Student: An aromatic ring, a phenylalanine on a helix lined with arginines and lysines, marks this site on a RelE/ParE family toxin of a type II toxin-antitoxin system from the Parcubacteria group.

The target is: MLWDYRLARRVFRNLKKFPKKEQERVFDVLEKMKEDPFLGDIVKIGGEDNVWRKRVGSYRIKYRLWADEKIIDIYDVERRTNSTY

The starting minibinder is: QEEERRQRRAVFFIALFFADADFENKEDLKDAFIRIYRRFAKKWSKKTKRLFFRFYAYLLEEFEEQ

Structure prediction before any mutation:
């Protein structure tokens, strides 16, 4: 059974800052997550109830899963920055 | 289904446009939302329409607090 994704407004504002090609890639990833939100390079975020992080190329998608409702709540999409030395 | 995927893609990019748009007030946002809905939603599935309304609800929340 497919999942349904939802995106917070801040996620859309962050995505707007990405090149169009990366915006397209994020959409393609979300579509694949409808089939299985556990595929790919993911880790569970500790201390949070059913919250995960998925790495996709140069960016990370943070989401919460509501298993009973089959809802993927996307609450952050961030681009990896060169902030480490 | 490829057609429904295409509909969801359209809704996704419409939401991207609205999230960054500089609307002066919630009535202008509502007017833009209604124009998009009237123009495109006739052919959208029920799930796609629900996705569109959910995006609008999030965008409207900021105006409700002003």

How do they meet?

Tutor: The binder's first helix lies across that ring, target F12, and reaches target F27 and its acidic neighbors. The third helix covers target R6 through R9. Structures and outcomes alike come from computation, not experiment. Each candidate is compared with the reference, the best design so far.

Student: What about L to I at both positions 16 and 59? Binder L16 touches target F12, L15, K16 and Q23, and L59 touches target R9.

Tutor: This candidate ranks higher and becomes the reference. I16 gives up target F12, I59 picks it up, and binder F55 gains target L7. The branched side chains may fit better, though neither is tested alone.

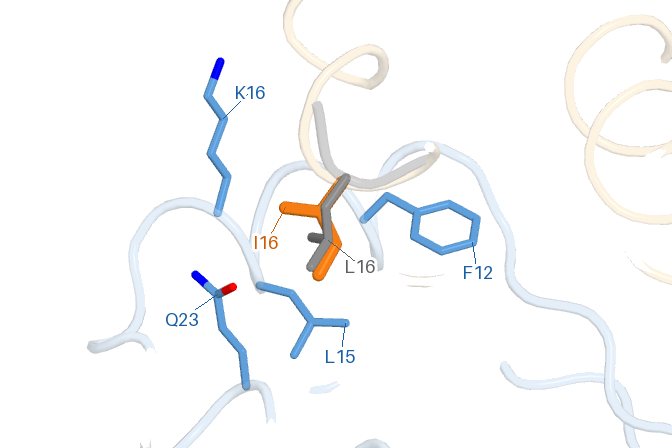
L to I at position 16, with the old side chain gray, the new one orange, and target F12, L15, K16 and Q23 blue. Dashes in these pictures mark polar contacts in a single prediction; the discussion ignores those that don't recur across predictions.

Student: And F to H at position 12 with Y to H at position 58? Binder F12 nestles among target F12, L15, F27 and L30. Y58 covers target R6, L7 and A8 and hydrogen-bonds to D73.

Tutor: Predicted binding is far weaker, and no reliable pose emerges. Histidine is probably too small and polar for one or both patches.

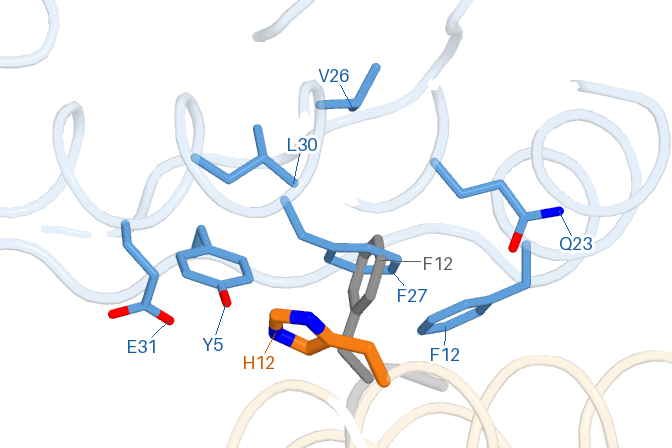
F to H at position 12, near target F12, F27 and L30.

Student: What about R to L at position 5 with R to H at position 8? Both arginines touch target F27, with R5 salt-bridged to target D28 and R8 to target E31.

Tutor: It scores below the reference. Both replacements still touch target F27, but those salt bridges disappear, suggesting that this acidic edge prefers some positive charge.

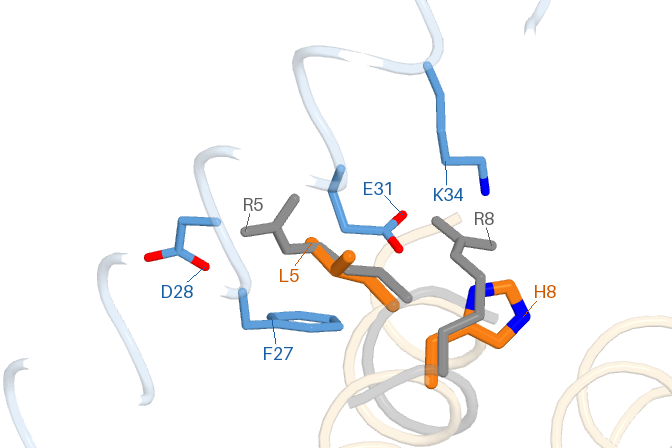
R to L at position 5 and R to H at position 8, near target F27, D28 and E31.

Student: Suppose F to H at position 12 comes with F to Y at position 13? Binder F12 occupies the hydrophobic patch, and F13 lies against target K20, Q23 and E24.

Tutor: That ranks far lower. H12 hydrogen-bonds to target E24 and keeps F27 but leaves the rest of the patch, while Y13 retains only target K20. Both histidine candidates fare badly, hinting that position 12 needs a nonpolar side chain.

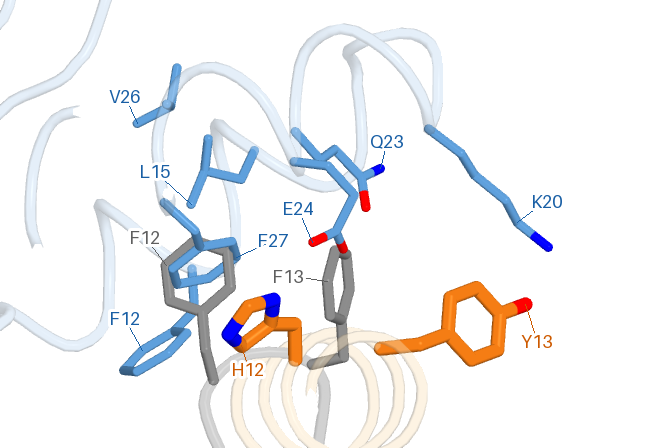
F to H at position 12 and F to Y at position 13, near target K20, E24 and F27.

Student: How about R to K at position 8 with A to G at position 21? R8 pairs with target E31, and the loop's A21 grazes target R9.

Tutor: The pair is computed to be unfavorable. K8 touches target F27 without the salt bridge, and G21 remains peripheral. Arginine's reach may matter beyond its charge, or glycine may loosen the loop.

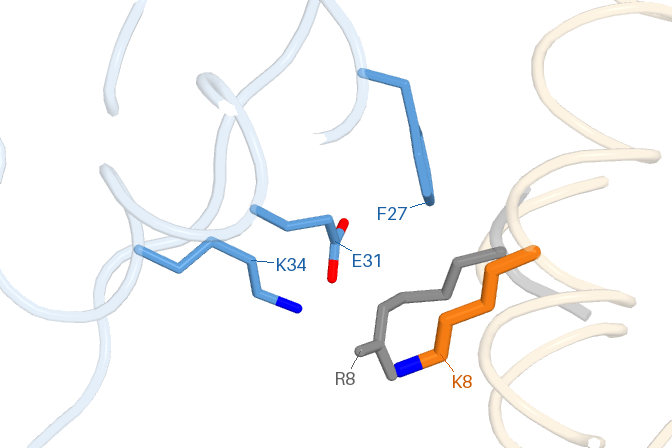
R to K at position 8, near target F27, E31 and K34.

Student: And R to M at position 5 with A to L at position 15? R5 contacts target F27, D28 and E31, while A15 touches target F12.

Tutor: It ranks about level, so the reference stays. M5 keeps the packing without the salt bridge, and L15 still meets target F12. Either that bridge is dispensable or leucine offsets its loss.

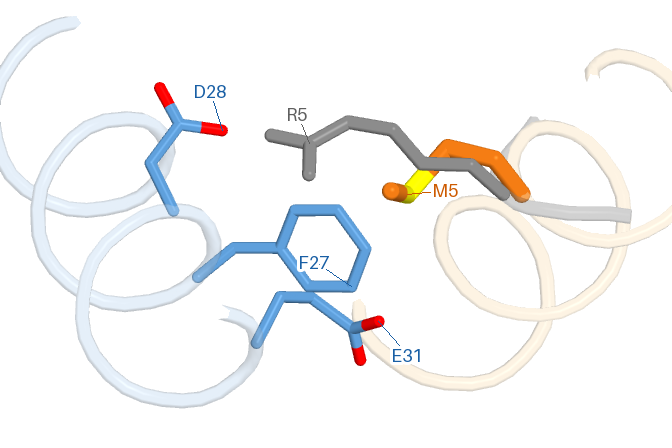
R to M at position 5, near target F27, D28 and E31.

Student: What about D to Y at position 20 with E to K at position 62? D20 rests on target K16. E62 touches target A8 and R9, hydrogen-bonding to the latter's backbone.

Tutor: This scores far below the reference. Y20 and K62 still touch target K16 and R9 respectively, but the hydrogen bond goes. Removing two acids and adding a lysine probably clashes with this positively charged stretch.

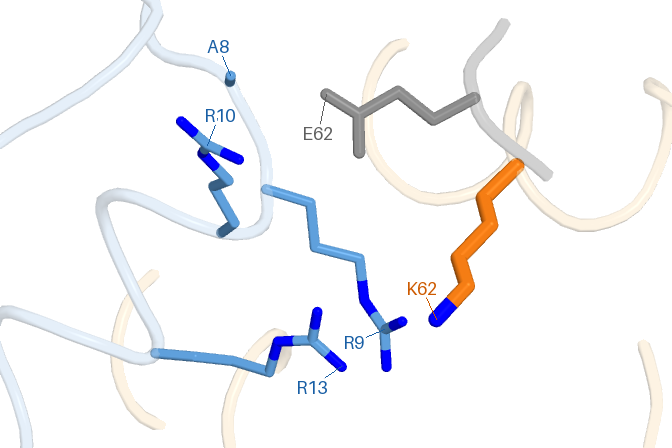
E to K at position 62, near target A8, R9, R10 and R13.

Student: And I to L at position 16 with F to W at position 23? I16 touches target L15, K16 and Q23, while the loop's F23 has no lasting contact.

Tutor: It ranks worse. L16 trades target Q23 for F12, and W23 finds no steady partner. That fits a preference for isoleucine, although tryptophan could also be responsible.

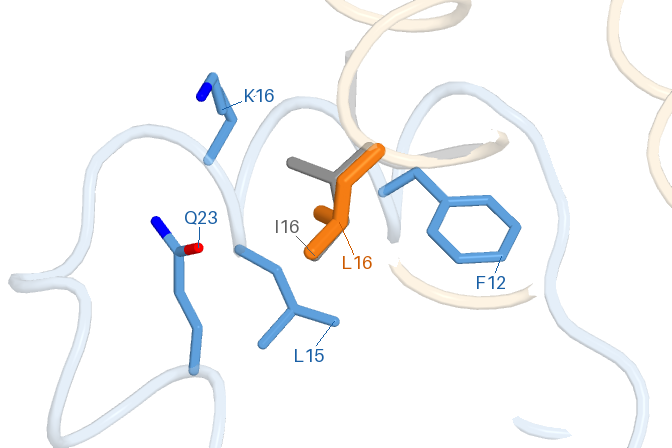
I to L at position 16, near target F12, L15, K16 and Q23.

Student: What happens with A to K at position 19 and E to G at position 62? Both original residues hydrogen-bond with target R9, and A19 also sits against target F12 and R13.

Tutor: Predicted binding is much weaker, with no dependable pose. Lysine may crowd and repel the target's arginines, while glycine removes an acid and may destabilize the third helix.

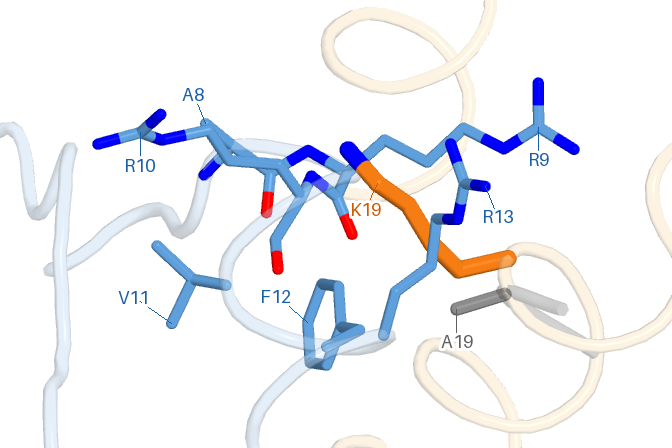
A to K at position 19, laid onto the reference's pose, near target R9, F12 and R13.

Student: And A to D at position 19 with F to S at position 13? A19 adjoins target F12 and R13, and F13 covers target K20, Q23 and E24.

Tutor: The candidate ranks far worse and cannot be placed confidently. Losing the ring probably costs packing, and position 19 may be too snug for either charge.

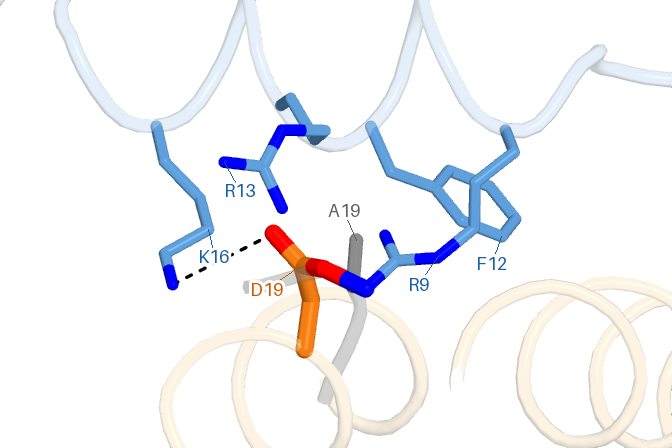
A to D at position 19, near target R9, F12, R13 and K16.

Student: How about R to Q at position 5 with I to M at position 59? R5 meets target F27, D28 and E31, and I59 meets target R9 and F12.

Tutor: That ranks lower. Q5 keeps only target F27, while M59 retains both partners. Reduced contact at position 5 may contribute, as may methionine's flexibility at 59.

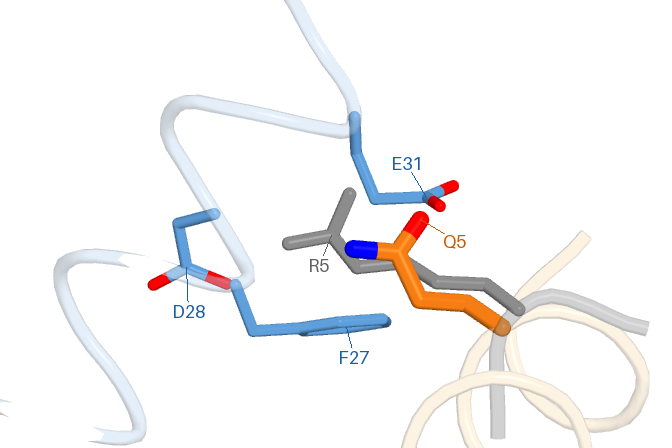
R to Q at position 5, near target F27, D28 and E31.

Student: What about A to I at position 15 with F to E at position 17? A15 touches target F12, and F17 only brushes target K16.

Tutor: Predicted binding is stronger, and both substitutions enter the reference. I15 lies against target F12, while E17 forms a salt bridge and a backbone hydrogen bond with target K16. Fuller packing and charge pairing are both plausible reasons.

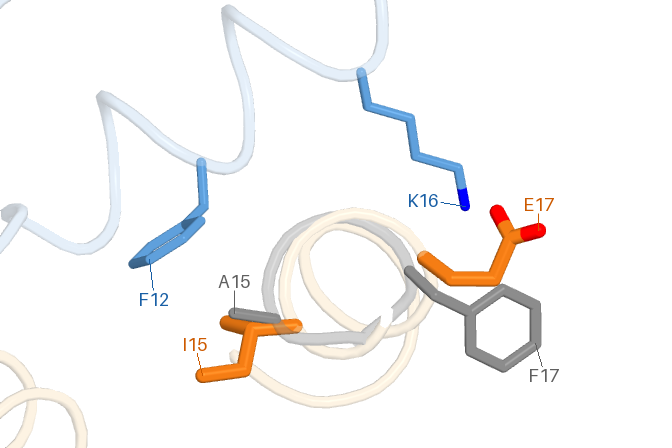
A to I at position 15 and F to E at position 17, near target F12 and K16.

Student: And R to N at position 8 with F to L at position 12? R8 pairs with target E31, and binder F12 now touches target L7, L15 and F27.

Tutor: This is computed to be highly unfavorable, and the pose is uncertain. Hydrophobicity alone may not replace the ring, but losing the arginine confounds that reading.

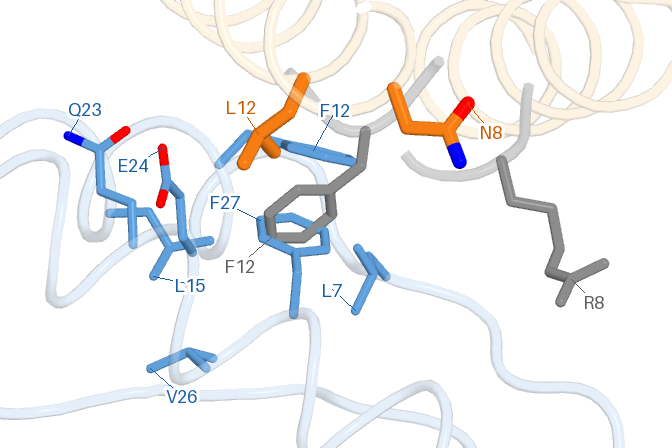
F to L at position 12 and R to N at position 8, near target L7, F12, L15 and F27.

Student: What of R to L at position 8 with R to F at position 54? R8 bridges to target E31. R54 bridges to target D4, touches R6 and hydrogen-bonds to the backbone of Y5.

Tutor: It ranks much lower. L8 keeps only target F27, and F54 only target R6. The lost salt bridges probably matter, even though binder R50 takes up target D4.

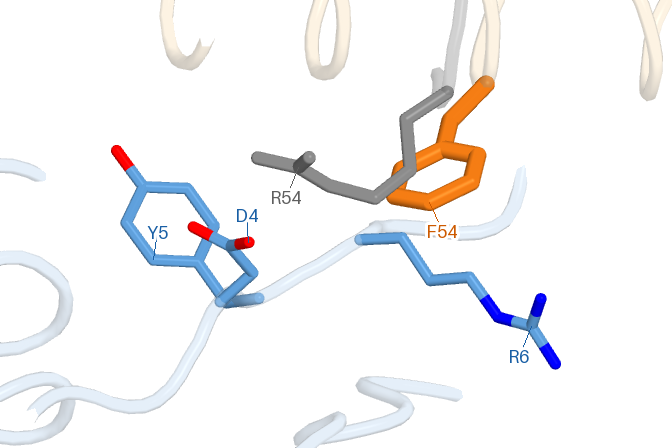
R to F at position 54, near target D4, Y5 and R6.

Student: And V to A at position 11 with F to Y at position 23? V11 has no steady contact, while F23 now touches target R9 and makes a backbone hydrogen bond to it.

Tutor: This scores above the reference and replaces it. A11 stays out of the interface, and Y23 merely skims target R9. Binder A19 gains a backbone hydrogen bond to that arginine amid other shifts, but the substituted residues' own contacts don't explain the result.

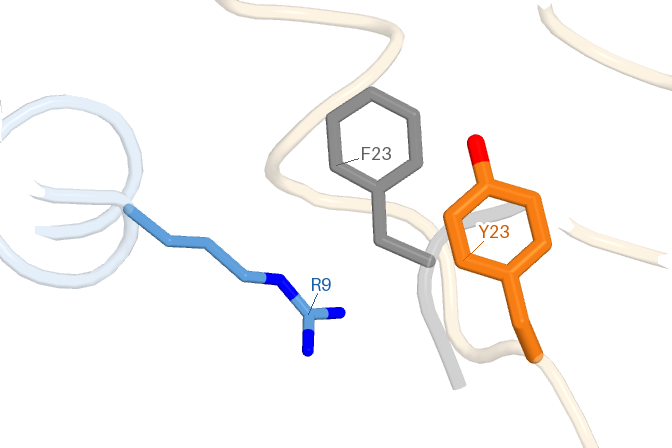
F to Y at position 23, near target R9, with the old binder laid onto the new pose.

Student: How about R to I at position 9 with L to V at position 51? Binder R9 pairs with target E24 and touches F27, and L51 grazes target Y5.

Tutor: Predicted binding is weaker. I9 touches both partners but cannot form a salt bridge, and V51 has no stable contact. The missing charge pair seems the likelier cause.

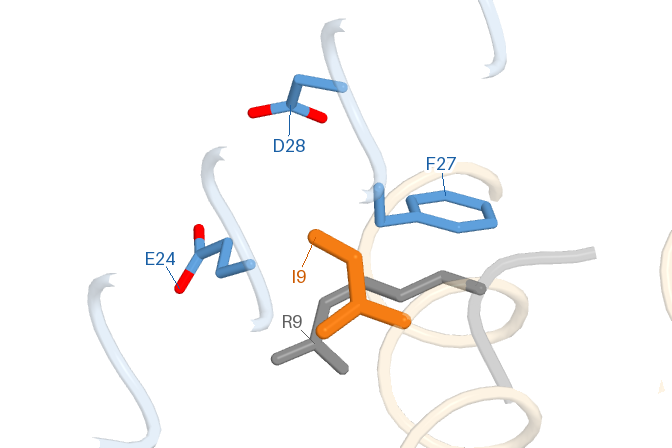
R to I at position 9, near target E24, F27 and D28.

Student: And R to K at position 54 with Y to N at position 58? R54 engages target D4 and R6. Y58 spans target R6 through A8 and hydrogen-bonds to D73.

Tutor: That ranks far worse. K54 loses steady contact, and N58 scarcely reaches target R6 and L7. Both may be too short to hold this strand region.

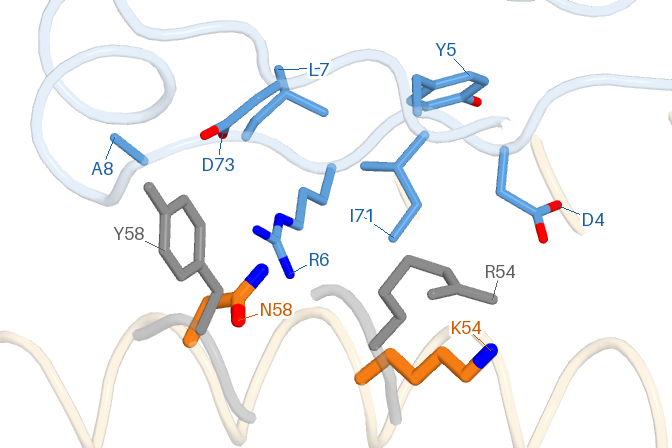
Y to N at position 58 and R to K at position 54, near target D4, R6, L7 and D73.

Student: Which design is best overall?

Tutor: The one carrying A11, I15, I16, E17, Y23 and I59. It ranks far higher than the start, with a confidently predicted interface.

Its sequence is: QEEERRQRRAAFFIIIEFADADYENKEDLKDAFIRIYRRFAKKWSKKTKRLFFRFYAYILEEFEEQ

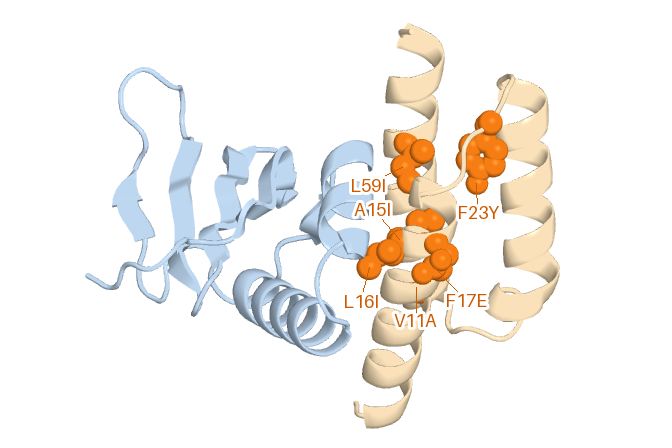
The final complex, with the target pale blue, the binder pale orange, and side chains that differ from the start as orange spheres.

Student: So what does this target want from a binder?

Tutor: Substitutions come in pairs here, so individual roles are inferences. The predictions favor a nonpolar center, with phenylalanine at binder position 12 among target F12, L15, F27 and L30, and another at 13. Around target F12, they favor isoleucines at binder positions 15, 16 and 59 and a small alanine at 19. Tyrosine at 58 suits the target's strands.

At the rim they favor complementary charges: arginines at binder positions 8, 9 and 54 for target E31, E24 and D4, and acids at 17, 20 and 62 along the target's basic helix. Position 5 appears to accept arginine or methionine. They disfavor shrinking the interface aromatics, charging position 19, removing those acids, or replacing the arginines at 8 and 54, even with lysine.